# Reading the interface of a minibinder against a Reinekea CBS domain-containing protein

Target, a CBS domain-containing protein from Reinekea (possibly one domain of it): DKMLVKNIMTAKVYTVEATSSFTTMQAIFEREAFHHLLVEDQGLLLGVISDRDILKNISEQVRNDNLEFPQTLTAEDIMTTPVISVDQETPINTASILLLENNISCLPVVDADYNIDGILTWKDILRYHIYNT

Starting minibinder, 64 residues: MARARAEAELEKGRVTLHERFYPDGRLVVRIVDRDPDPDADRELFRELMRLVEAEEEAFRRALQ

This is the structural model for those sequences.
């Protein structure tokens, strides 16, 4: 009756380590058709990076005349915090309200120890509505 | 006051915020909601990011 996050989430999520370089993240975004990366520390959720975070940081580094940023700027330097996440057993309606009311585009999905299980995006929710209603 | 109503919803215990604070001042929140109530959820979640941002900022200030 009520659908849960685990039923529609994207389980194959790309993560990077907190120390991953800007160059590494840029290459991932250029190669893949998604807009978010999760940042982990030893497998545990630490932050979120969107392609917009990448663009914002490029602008900031150029304005500050820091042209070495591709090698020195890391995931933990640019990631978004605080992070709001949910678990697999979260009802989709709850997750939808979270996304809508906080004007955010994705929810990391974690277990009680903050191990990353996946990501939920508006694309996942839309796909569910199109194919299951 | 929207913030006060959001805080009142948290006090009811229906939605639990589990917080992980990192030593450098960053906060990760995990929401647990097993008894959803859409109207109450809208009241709480509309203010949620502001509440957690304030908590993170307060934590960072306490580290200094």
């Amino acid at each position: 009756d009520k659908m849960l996050v685990k039923n529609i989430m994207t389980a194959k999520v790309y993560t990077v380590e907190a120390t991953s370089s800007f160059t590494t993240m840029q290459a991932i975004f250029e190669r893949e058709a998604f807009h978010h990366l999760l940042v982990e520390d030893q497998g545990l959720l630490l932050g979120v990076i969107s392609d917009r975070d990448i663009l914002k940081n490029i602008s900031e580094q150029v304005r500050n005349d820091n042209l070495e940023f591709p090698q020195t700027l890391t995931a933990e330097d640019i990631m978004t915090t605080p992070v709001i996440s949910v678990d697999q057993e979260t009802p989709i309606n709850t997750a939808s309200i979270l996304l809508l009311e906080n004007n955010i585009s994705c929810l990391p999905v974690v277990d009680a120890d903050y191990n990353i299980d996946g990501i939920l995006t508006w694309k996942d929710i839309l796909r569910y509505h199109i194919y299951n209603t | 006051m929207a913030r006060a109503r959001a805080e009142a919803e948290l006090e009811k215990g229906r939605v639990t915020l589990h917080e992980r604070f990192y030593p450098d001042g960053r906060l990760v929140v995990r929401i647990v909601d097993r008894d959803p109530d859409p109207d109450a959820d809208r009241e709480l979640f509309r203010e949620l990011m502001r509440l957690v941002e304030a908590e993170e900022e307060a934590f960072r200030r306490a580290l200094q």

The site centred on a target strand, where Val83 and Ser85 made backbone hydrogen bonds with the binder's third strand. On one side, the binder's helix covered a largely nonpolar surface formed by target Pro82, Ile84, Ile97 and Leu98. On the other, the binder's sheet met target Leu45, Leu46 and Tyr114. Acidic target residues, including Asp41, Glu76 and Asp87, lay around the edges.

All structures and outcomes here were computed, and no experiment supports the statements about binding. Each variant was made from the best design so far, called the incumbent, and compared with it. Changes always refer to the binder, and any residue numbered above 64 belongs to the target.

## 1. p.Ala2Arg + p.Phe45Leu

Ala2, in the binder's N-terminal loop, had no stable partner, while Phe45 in the helix rested on target Thr94, Ile97 and Leu98. The modelled interaction got stronger, and this variant became the incumbent.

Arg2 formed salt bridges with target Asp41 and Glu76, plus a backbone hydrogen bond to the former. Binder Leu45 kept the phenylalanine's contacts. The new charge pairing is an appealing explanation, although the two changes were not separated.

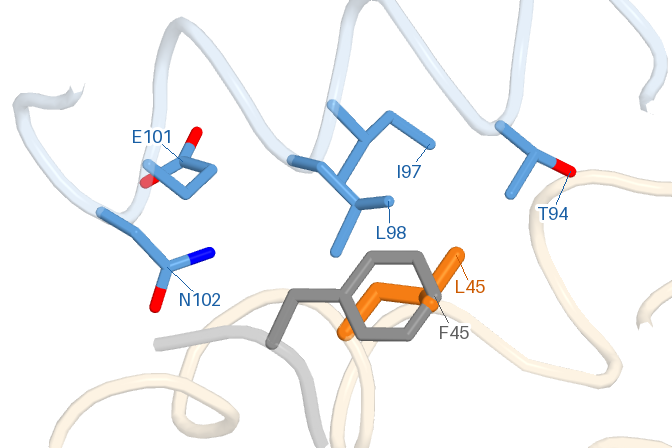
p.Phe45Leu beside target Thr94, Ile97 and Leu98, with the old side chain gray, the new one orange and target residues blue. Only one of the repeated predictions is pictured each time, with dashes for its possible hydrogen bonds; the discussion ignores those that don't recur across predictions.

## 2. p.Arg26Gln + p.Val52Leu

Arg26, on the third strand, hydrogen bonded to the backbone of target Glu76 and lay against Met79 and Thr81. Val52 in the helix touched Pro82 and Ile84. Predicted binding was about the same, so the incumbent stayed.

Gln26 lost the hydrogen bond, but both new residues kept their packing partners, suggesting that this bond was dispensable.

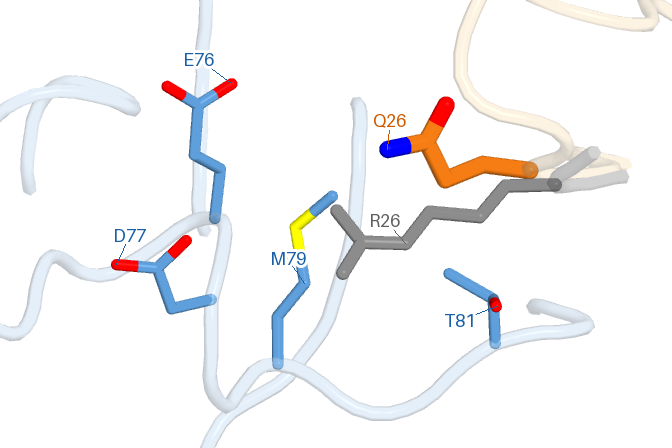
p.Arg26Gln near target Glu76, Met79 and Thr81.

## 3. p.Leu27Asp + p.Glu53Lys

Leu27 on the third strand and Glu53 in the helix both leaned on target Pro82, and Leu27 also paired its backbone with Val83. The variant was predicted to bind far worse.

Asp27 kept the backbone pairing but left Pro82, which Lys53 only grazed. Uncovering the proline ring and placing a carboxylate nearby probably cost nonpolar contact.

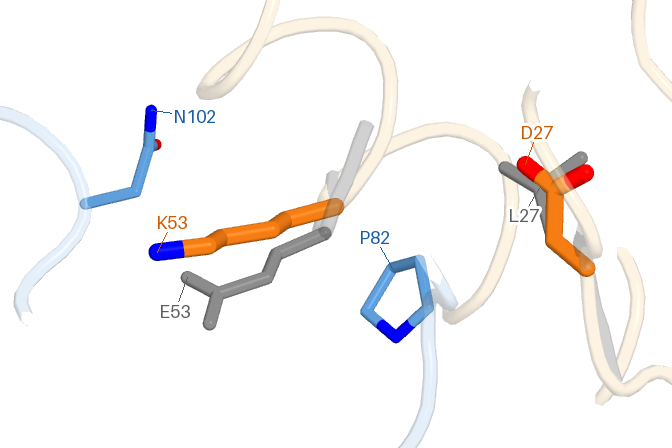
p.Leu27Asp + p.Glu53Lys with target Pro82 and Asn102.

## 4. p.Val29Glu + p.Val32His

Val29 sat in the middle of the paired strand, bonded through its backbone to target Val83 and Ser85. Val32 only brushed Asp87. This pair was computed to be highly unfavorable.

The binder could no longer be placed reliably, leaving no contacts to interpret. Valine suits a β-strand, so losing two while adding a charge may have disrupted the pairing.

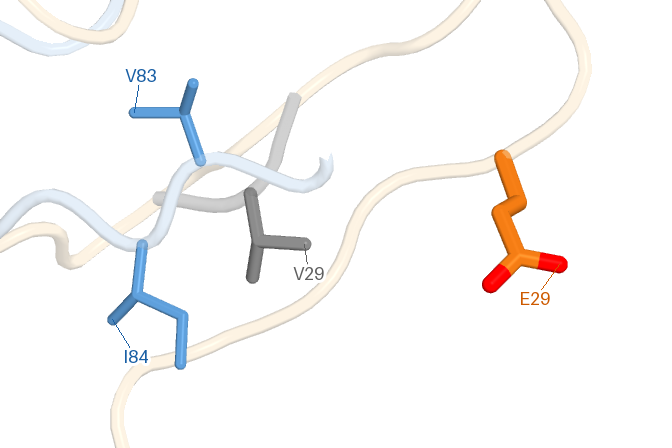
p.Val29Glu laid onto the earlier design's pose, beside target Val83 and Ile84.

## 5. p.Arg2Ala + p.Met49Leu

Arg2 bridged target Asp41 and Glu76, and Met49 in the helix lay against Ile84 and Asn102. The modelled interaction became much weaker.

The binder shifted on the target. Ala2 made no lasting contact, while Leu49 touched Ile84, Leu98 and Glu101 but left Asn102. Losing the salt bridges likely hurt, though the branched leucine may also have fitted poorly.

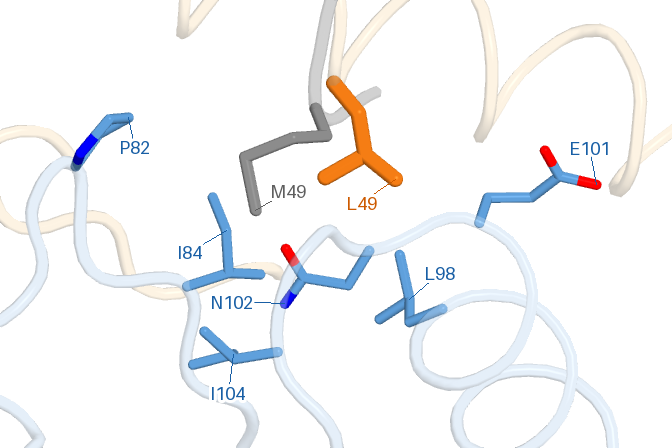
p.Met49Leu among target Ile84, Leu98, Glu101 and Asn102.

## 6. p.Met1Tyr + p.Glu19Val

Met1 rested on target Gln42 and Leu44, whereas Glu19 on the second strand hardly reached Tyr114. Predicted binding was far worse.

Tyr1 found no stable partner, Val19 stayed marginal, and binder Leu27 and Glu53 came away from Pro82. The loss of terminal packing may have contributed.

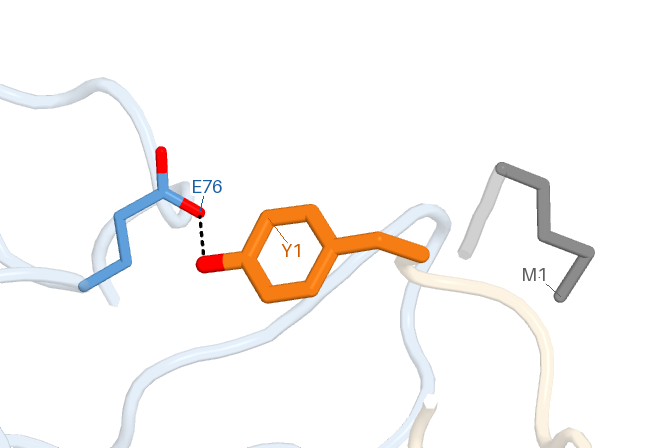
p.Met1Tyr with target Glu76, the old binder laid onto the new pose.

## 7. p.Arg34Val + p.Glu56Arg

Arg34, in the loop after the third strand, formed a salt bridge with target Asp87 and touched Glu89. Glu56 in the helix hydrogen bonded to Thr81 and contacted Pro82. Together the changes were computed to be strongly unfavorable.

No dependable binding arrangement emerged. Removing polar anchors at both ends of the site is a plausible cause.

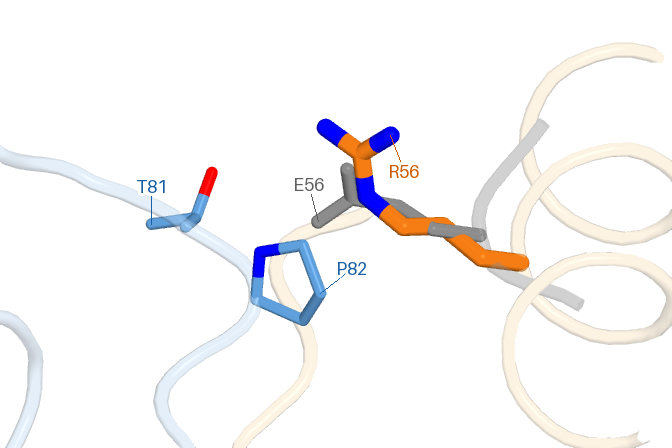
p.Glu56Arg near target Thr81 and Pro82.

## 8. p.Ile31Val + p.Asp33Asn

Ile31 paired its backbone with target Ser85 and touched Ile84, while Asp33 in the following loop hydrogen bonded to Thr94. The variant was predicted to bind better and became the incumbent, carrying Arg2 and Leu45 with it.

Val31 kept the pairing and now met Leu98, Asn33 kept the Thr94 bond, and binder Pro36 settled against Pro91. A smaller strand residue and a neutral amide may have let the loop sit more comfortably, but neither was tested alone.

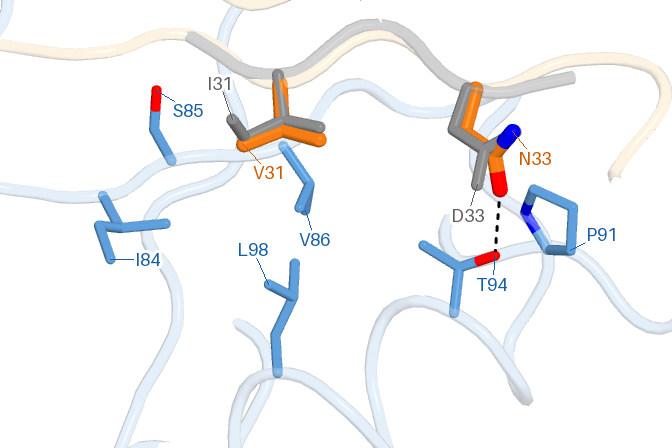
p.Ile31Val + p.Asp33Asn with target Ile84, Ser85, Pro91, Thr94 and Leu98.

## 9. p.Asn33Asp + p.Asp39Pro

Asn33 hydrogen bonded to target Thr94, and Asp39, near the start of the helix, had no regular partner. The modelled interaction weakened sharply.

Asp33 retained the bond and touched Pro91, which binder Pro36 lost. Pro39 just grazed Asn93. These small differences do not explain so large a drop, though the restored charge or the proline's backbone constraint could have mattered.

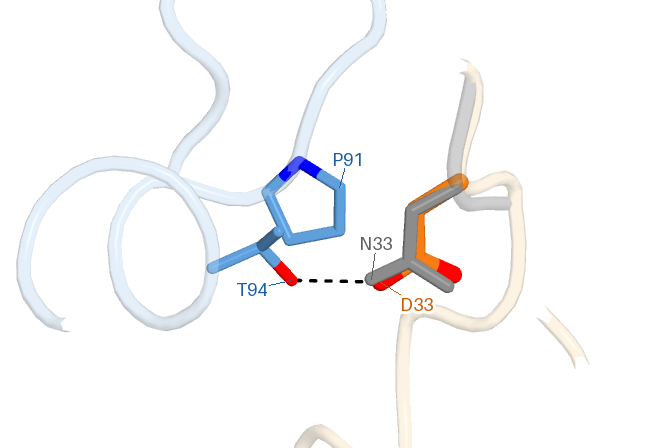
p.Asn33Asp beside target Pro91 and Thr94.

## 10. p.Pro38Val + p.Glu53Tyr

Pro38 began the helix without a persistent target contact, and Glu53 lay on target Pro82. The combination was computed to be unfavorable.

Val38 reached Asn93 and Tyr53 stayed on Pro82, but binder Leu45 lost its Thr94 contact and its backbone hydrogen bond to Asn102. The helix may have been seated less well.

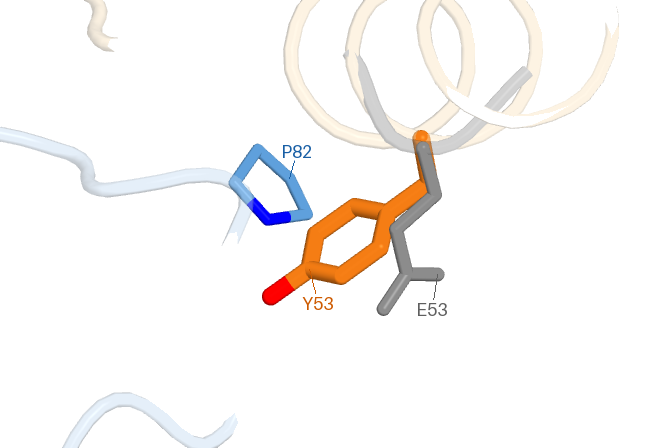
p.Glu53Tyr next to target Pro82.

## 11. p.His18Tyr + p.Pro38Val

Binder His18, on the second strand, made a backbone hydrogen bond to target Tyr114, while Pro38 had no steady partner. This variant was predicted to bind worse.

Tyr18 preserved the bond and Val38 again met Asn93, so the contacts give no clear cause. Both variants containing Val38 fell behind, hinting that proline helped start the helix.

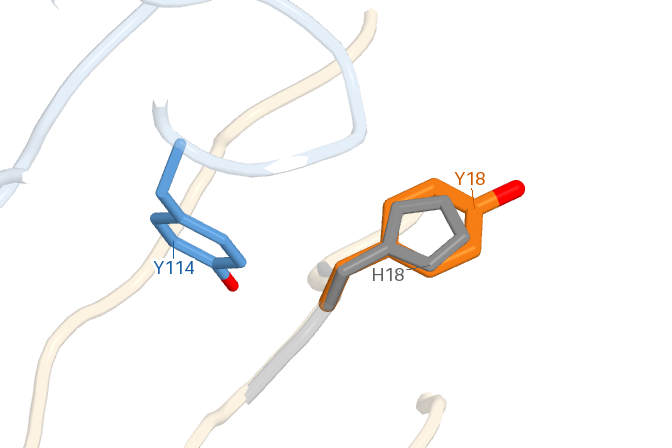
p.His18Tyr next to target Tyr114.

## 12. p.Arg2Lys + p.Arg26Ser

In this incumbent, Arg2 had a backbone hydrogen bond to target Asp41 and a salt bridge with Glu76. Arg26 contacted Glu76, Met79 and Thr81. The modelled interaction was essentially unchanged, and the incumbent was retained.

Lys2 reproduced both bonds and also touched target Leu46. Ser26 kept only Thr81, to which binder Arg60 added a hydrogen bond. Either positive side chain apparently served at position 2.

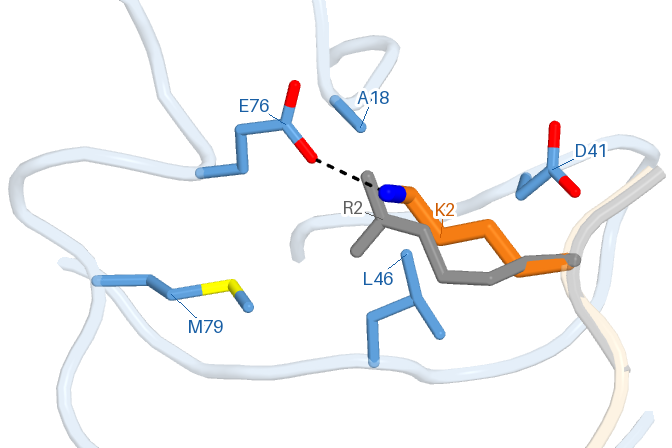
p.Arg2Lys among target Asp41, Leu46 and Glu76.

## 13. p.Arg26Met + p.Glu53Gly

Arg26 bonded to the backbone of target Glu76 and lay along Met79 and Thr81, while Glu53 covered Pro82. Predicted binding got worse.

Met26 traded the hydrogen bond for contact with target Leu46. Gly53 scarcely reached Pro82, and binder Leu45 and Leu48 lost contacts. Since position 26 had tolerated other residues, the helix-destabilizing glycine was the likelier cause.

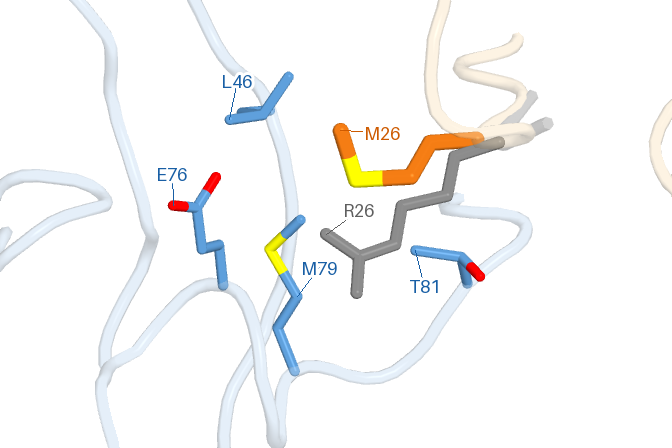
p.Arg26Met with target Leu46, Glu76, Met79 and Thr81.

## 14. p.Arg20Tyr + p.Met49Ala

Arg20 on the second strand lay against target Tyr114, and Met49 against Ile84 and Asn102. The result was a weaker modelled interaction.

Tyr20 still met Tyr114. Ala49 held on to Asn102 but no longer reached Ile84, so reduced hydrophobic packing is a reasonable guess.

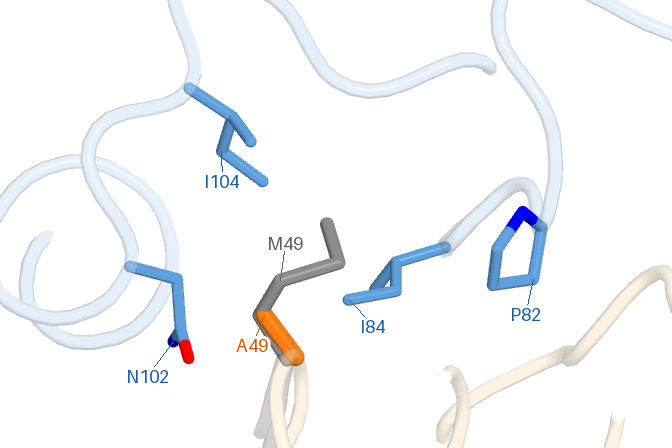
p.Met49Ala near target Pro82, Ile84, Asn102 and Ile104.

## 15. p.Met1Phe + p.Arg2Glu

Met1 touched target Gln42 and Leu44, and Arg2 engaged target Asp41 and Glu76. These changes were computed to be unfavorable.

Phe1 kept contact with target Leu44 and took over the backbone bond to target Asp41, but Glu2 made almost no contact. A carboxylate was probably unwelcome beside this acidic patch.

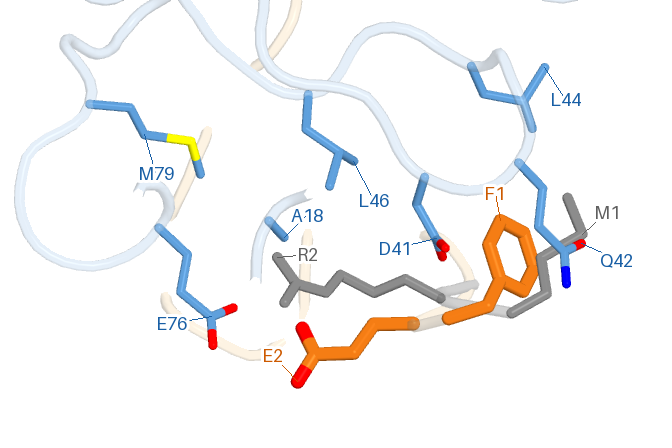
p.Met1Phe + p.Arg2Glu with target Asp41, Gln42, Leu44 and Glu76.

## 16. p.Tyr22Phe + p.Val31Ala

Tyr22 on the second strand rested on target Leu46, while Val31 paired with Ser85 and touched Leu98. The variant was predicted to bind much worse.

Phe22 preserved the ring contact. Ala31 kept the backbone pairing but lost Leu98, suggesting that alanine was too small here, although the missing tyrosine hydroxyl could also have counted.

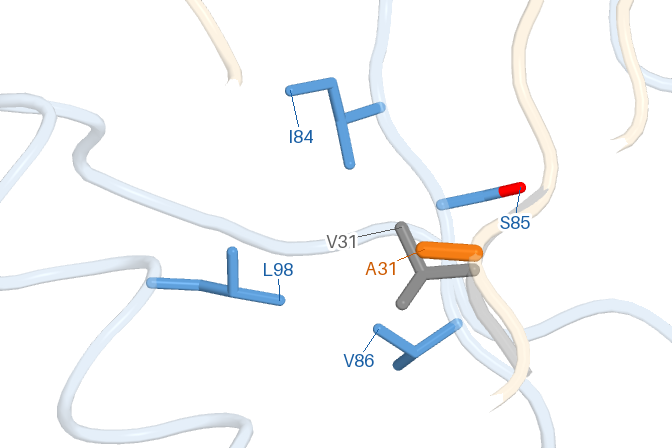
p.Val31Ala beside target Ile84, Ser85 and Leu98.

## 17. p.Met1His + p.Tyr22Arg

Met1 lay on target Gln42 and Leu44, and Tyr22 on target Leu46. The modelled interaction came out far weaker.

His1 had no settled contact. Arg22 kept the packing and formed a salt bridge with Glu76, while binder Arg2 lost its own bridge and its backbone bond to target Asp41. The two arginines may have competed for one carboxylate, loosening the N-terminus.

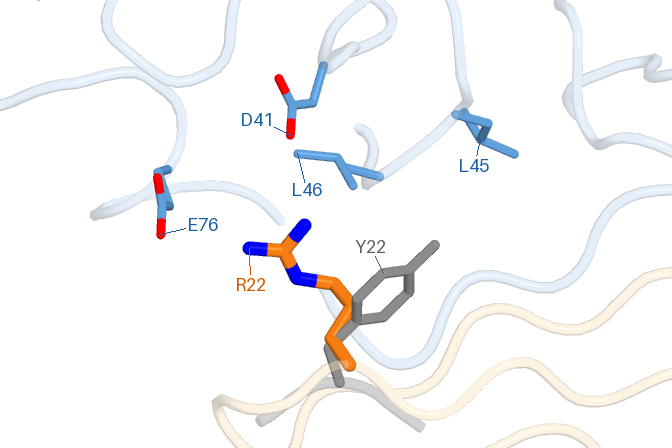
p.Tyr22Arg near target Asp41, Leu46 and Glu76.

## 18. p.Arg30Val + p.Val31Glu

Arg30 stretched from the third strand across target Val110, Ala112 and Tyr114, hydrogen bonding to the Ala112 backbone. Val31 contacted Ser85 and Leu98. The pair was computed to be very unfavorable.

The binder's position became uncertain. Valine lacks arginine's reach, and glutamate would put a charge near Leu98, so either change could have unseated the strand.

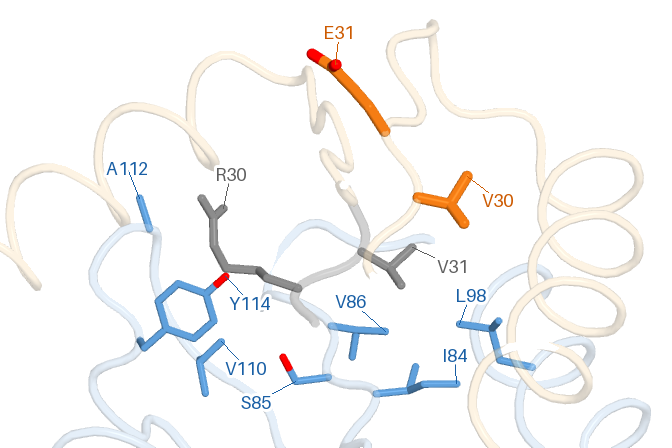
p.Arg30Val + p.Val31Glu laid onto the earlier design's pose, with target Ser85, Leu98, Val110, Ala112 and Tyr114.

## 19. p.Met49Leu + p.Val52Pro

Met49 met target Ile84 and Asn102, and Val52, a helical turn away, met Pro82 and Ile84. Binding was predicted to be far worse.

Leu49 touched Pro82, Ile84 and Ile104, while Pro52 made no stable contact. Binder Arg2 lost its bonds as Arg3 engaged target Asp41. Proline probably distorted the helix, though Leu49 had now appeared in two large declines.

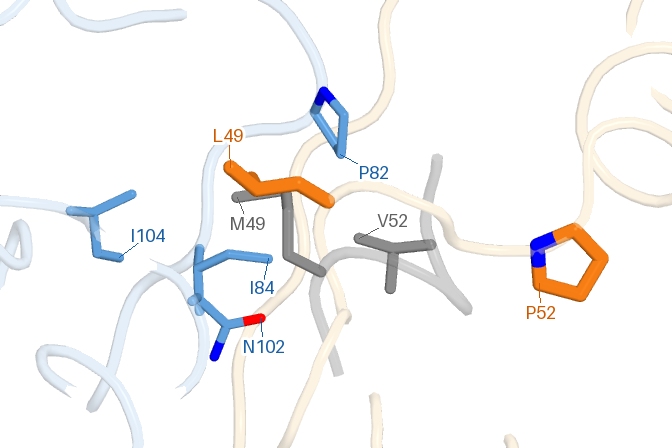
p.Met49Leu + p.Val52Pro with target Pro82, Ile84, Asn102 and Ile104.

## What the predictions favored

The best design was variant 8, carrying p.Ala2Arg + p.Ile31Val + p.Asp33Asn + p.Phe45Leu. It was predicted to bind far better than the start, with a confidently modelled interface.

Final sequence: MRRARAEAELEKGRVTLHERFYPDGRLVVRVVNRDPDPDADRELLRELMRLVEAEEEAFRRALQ

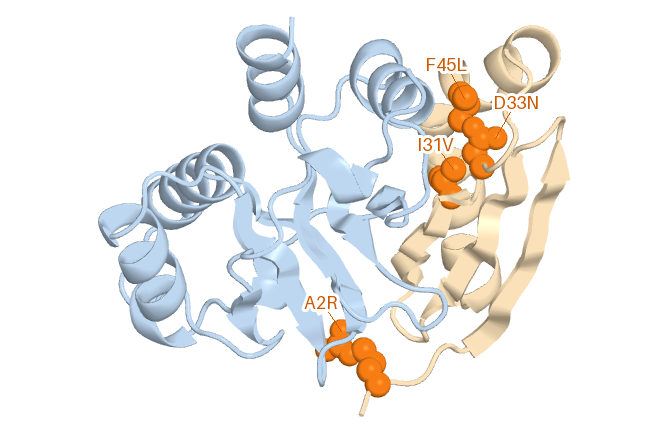
The final complex, with the target pale blue, the binder pale orange and side chains that differ from the start as orange spheres.

Because changes came in pairs, the preferences at single positions are inferences. The predictions favored a binder strand paired with target Val83 and Ser85, with nonpolar side chains at 27, 29 and 31 and a long arginine at 30. Along the helix, they favored Leu45, Leu48, Met49 and a valine or leucine at 52 over the target's hydrophobic surface, with Glu53 resting on Pro82.

At the edges, the preferred designs had methionine at 1, arginine or lysine at 2 facing target Asp41 and Glu76, and tyrosine at 22 on target Leu46. They also paired binder Asn33 with Thr94, Arg34 with Asp87 and Glu56 with Thr81. Position 26 appeared tolerant.

The predictions argued against acidic residues at binder positions 2, 27, 29 and 31, very small residues at 31, 49 and 53, aromatic rings at 1, and leucine at 49. They also disfavored designs that removed the helix's opening proline or added prolines further along it.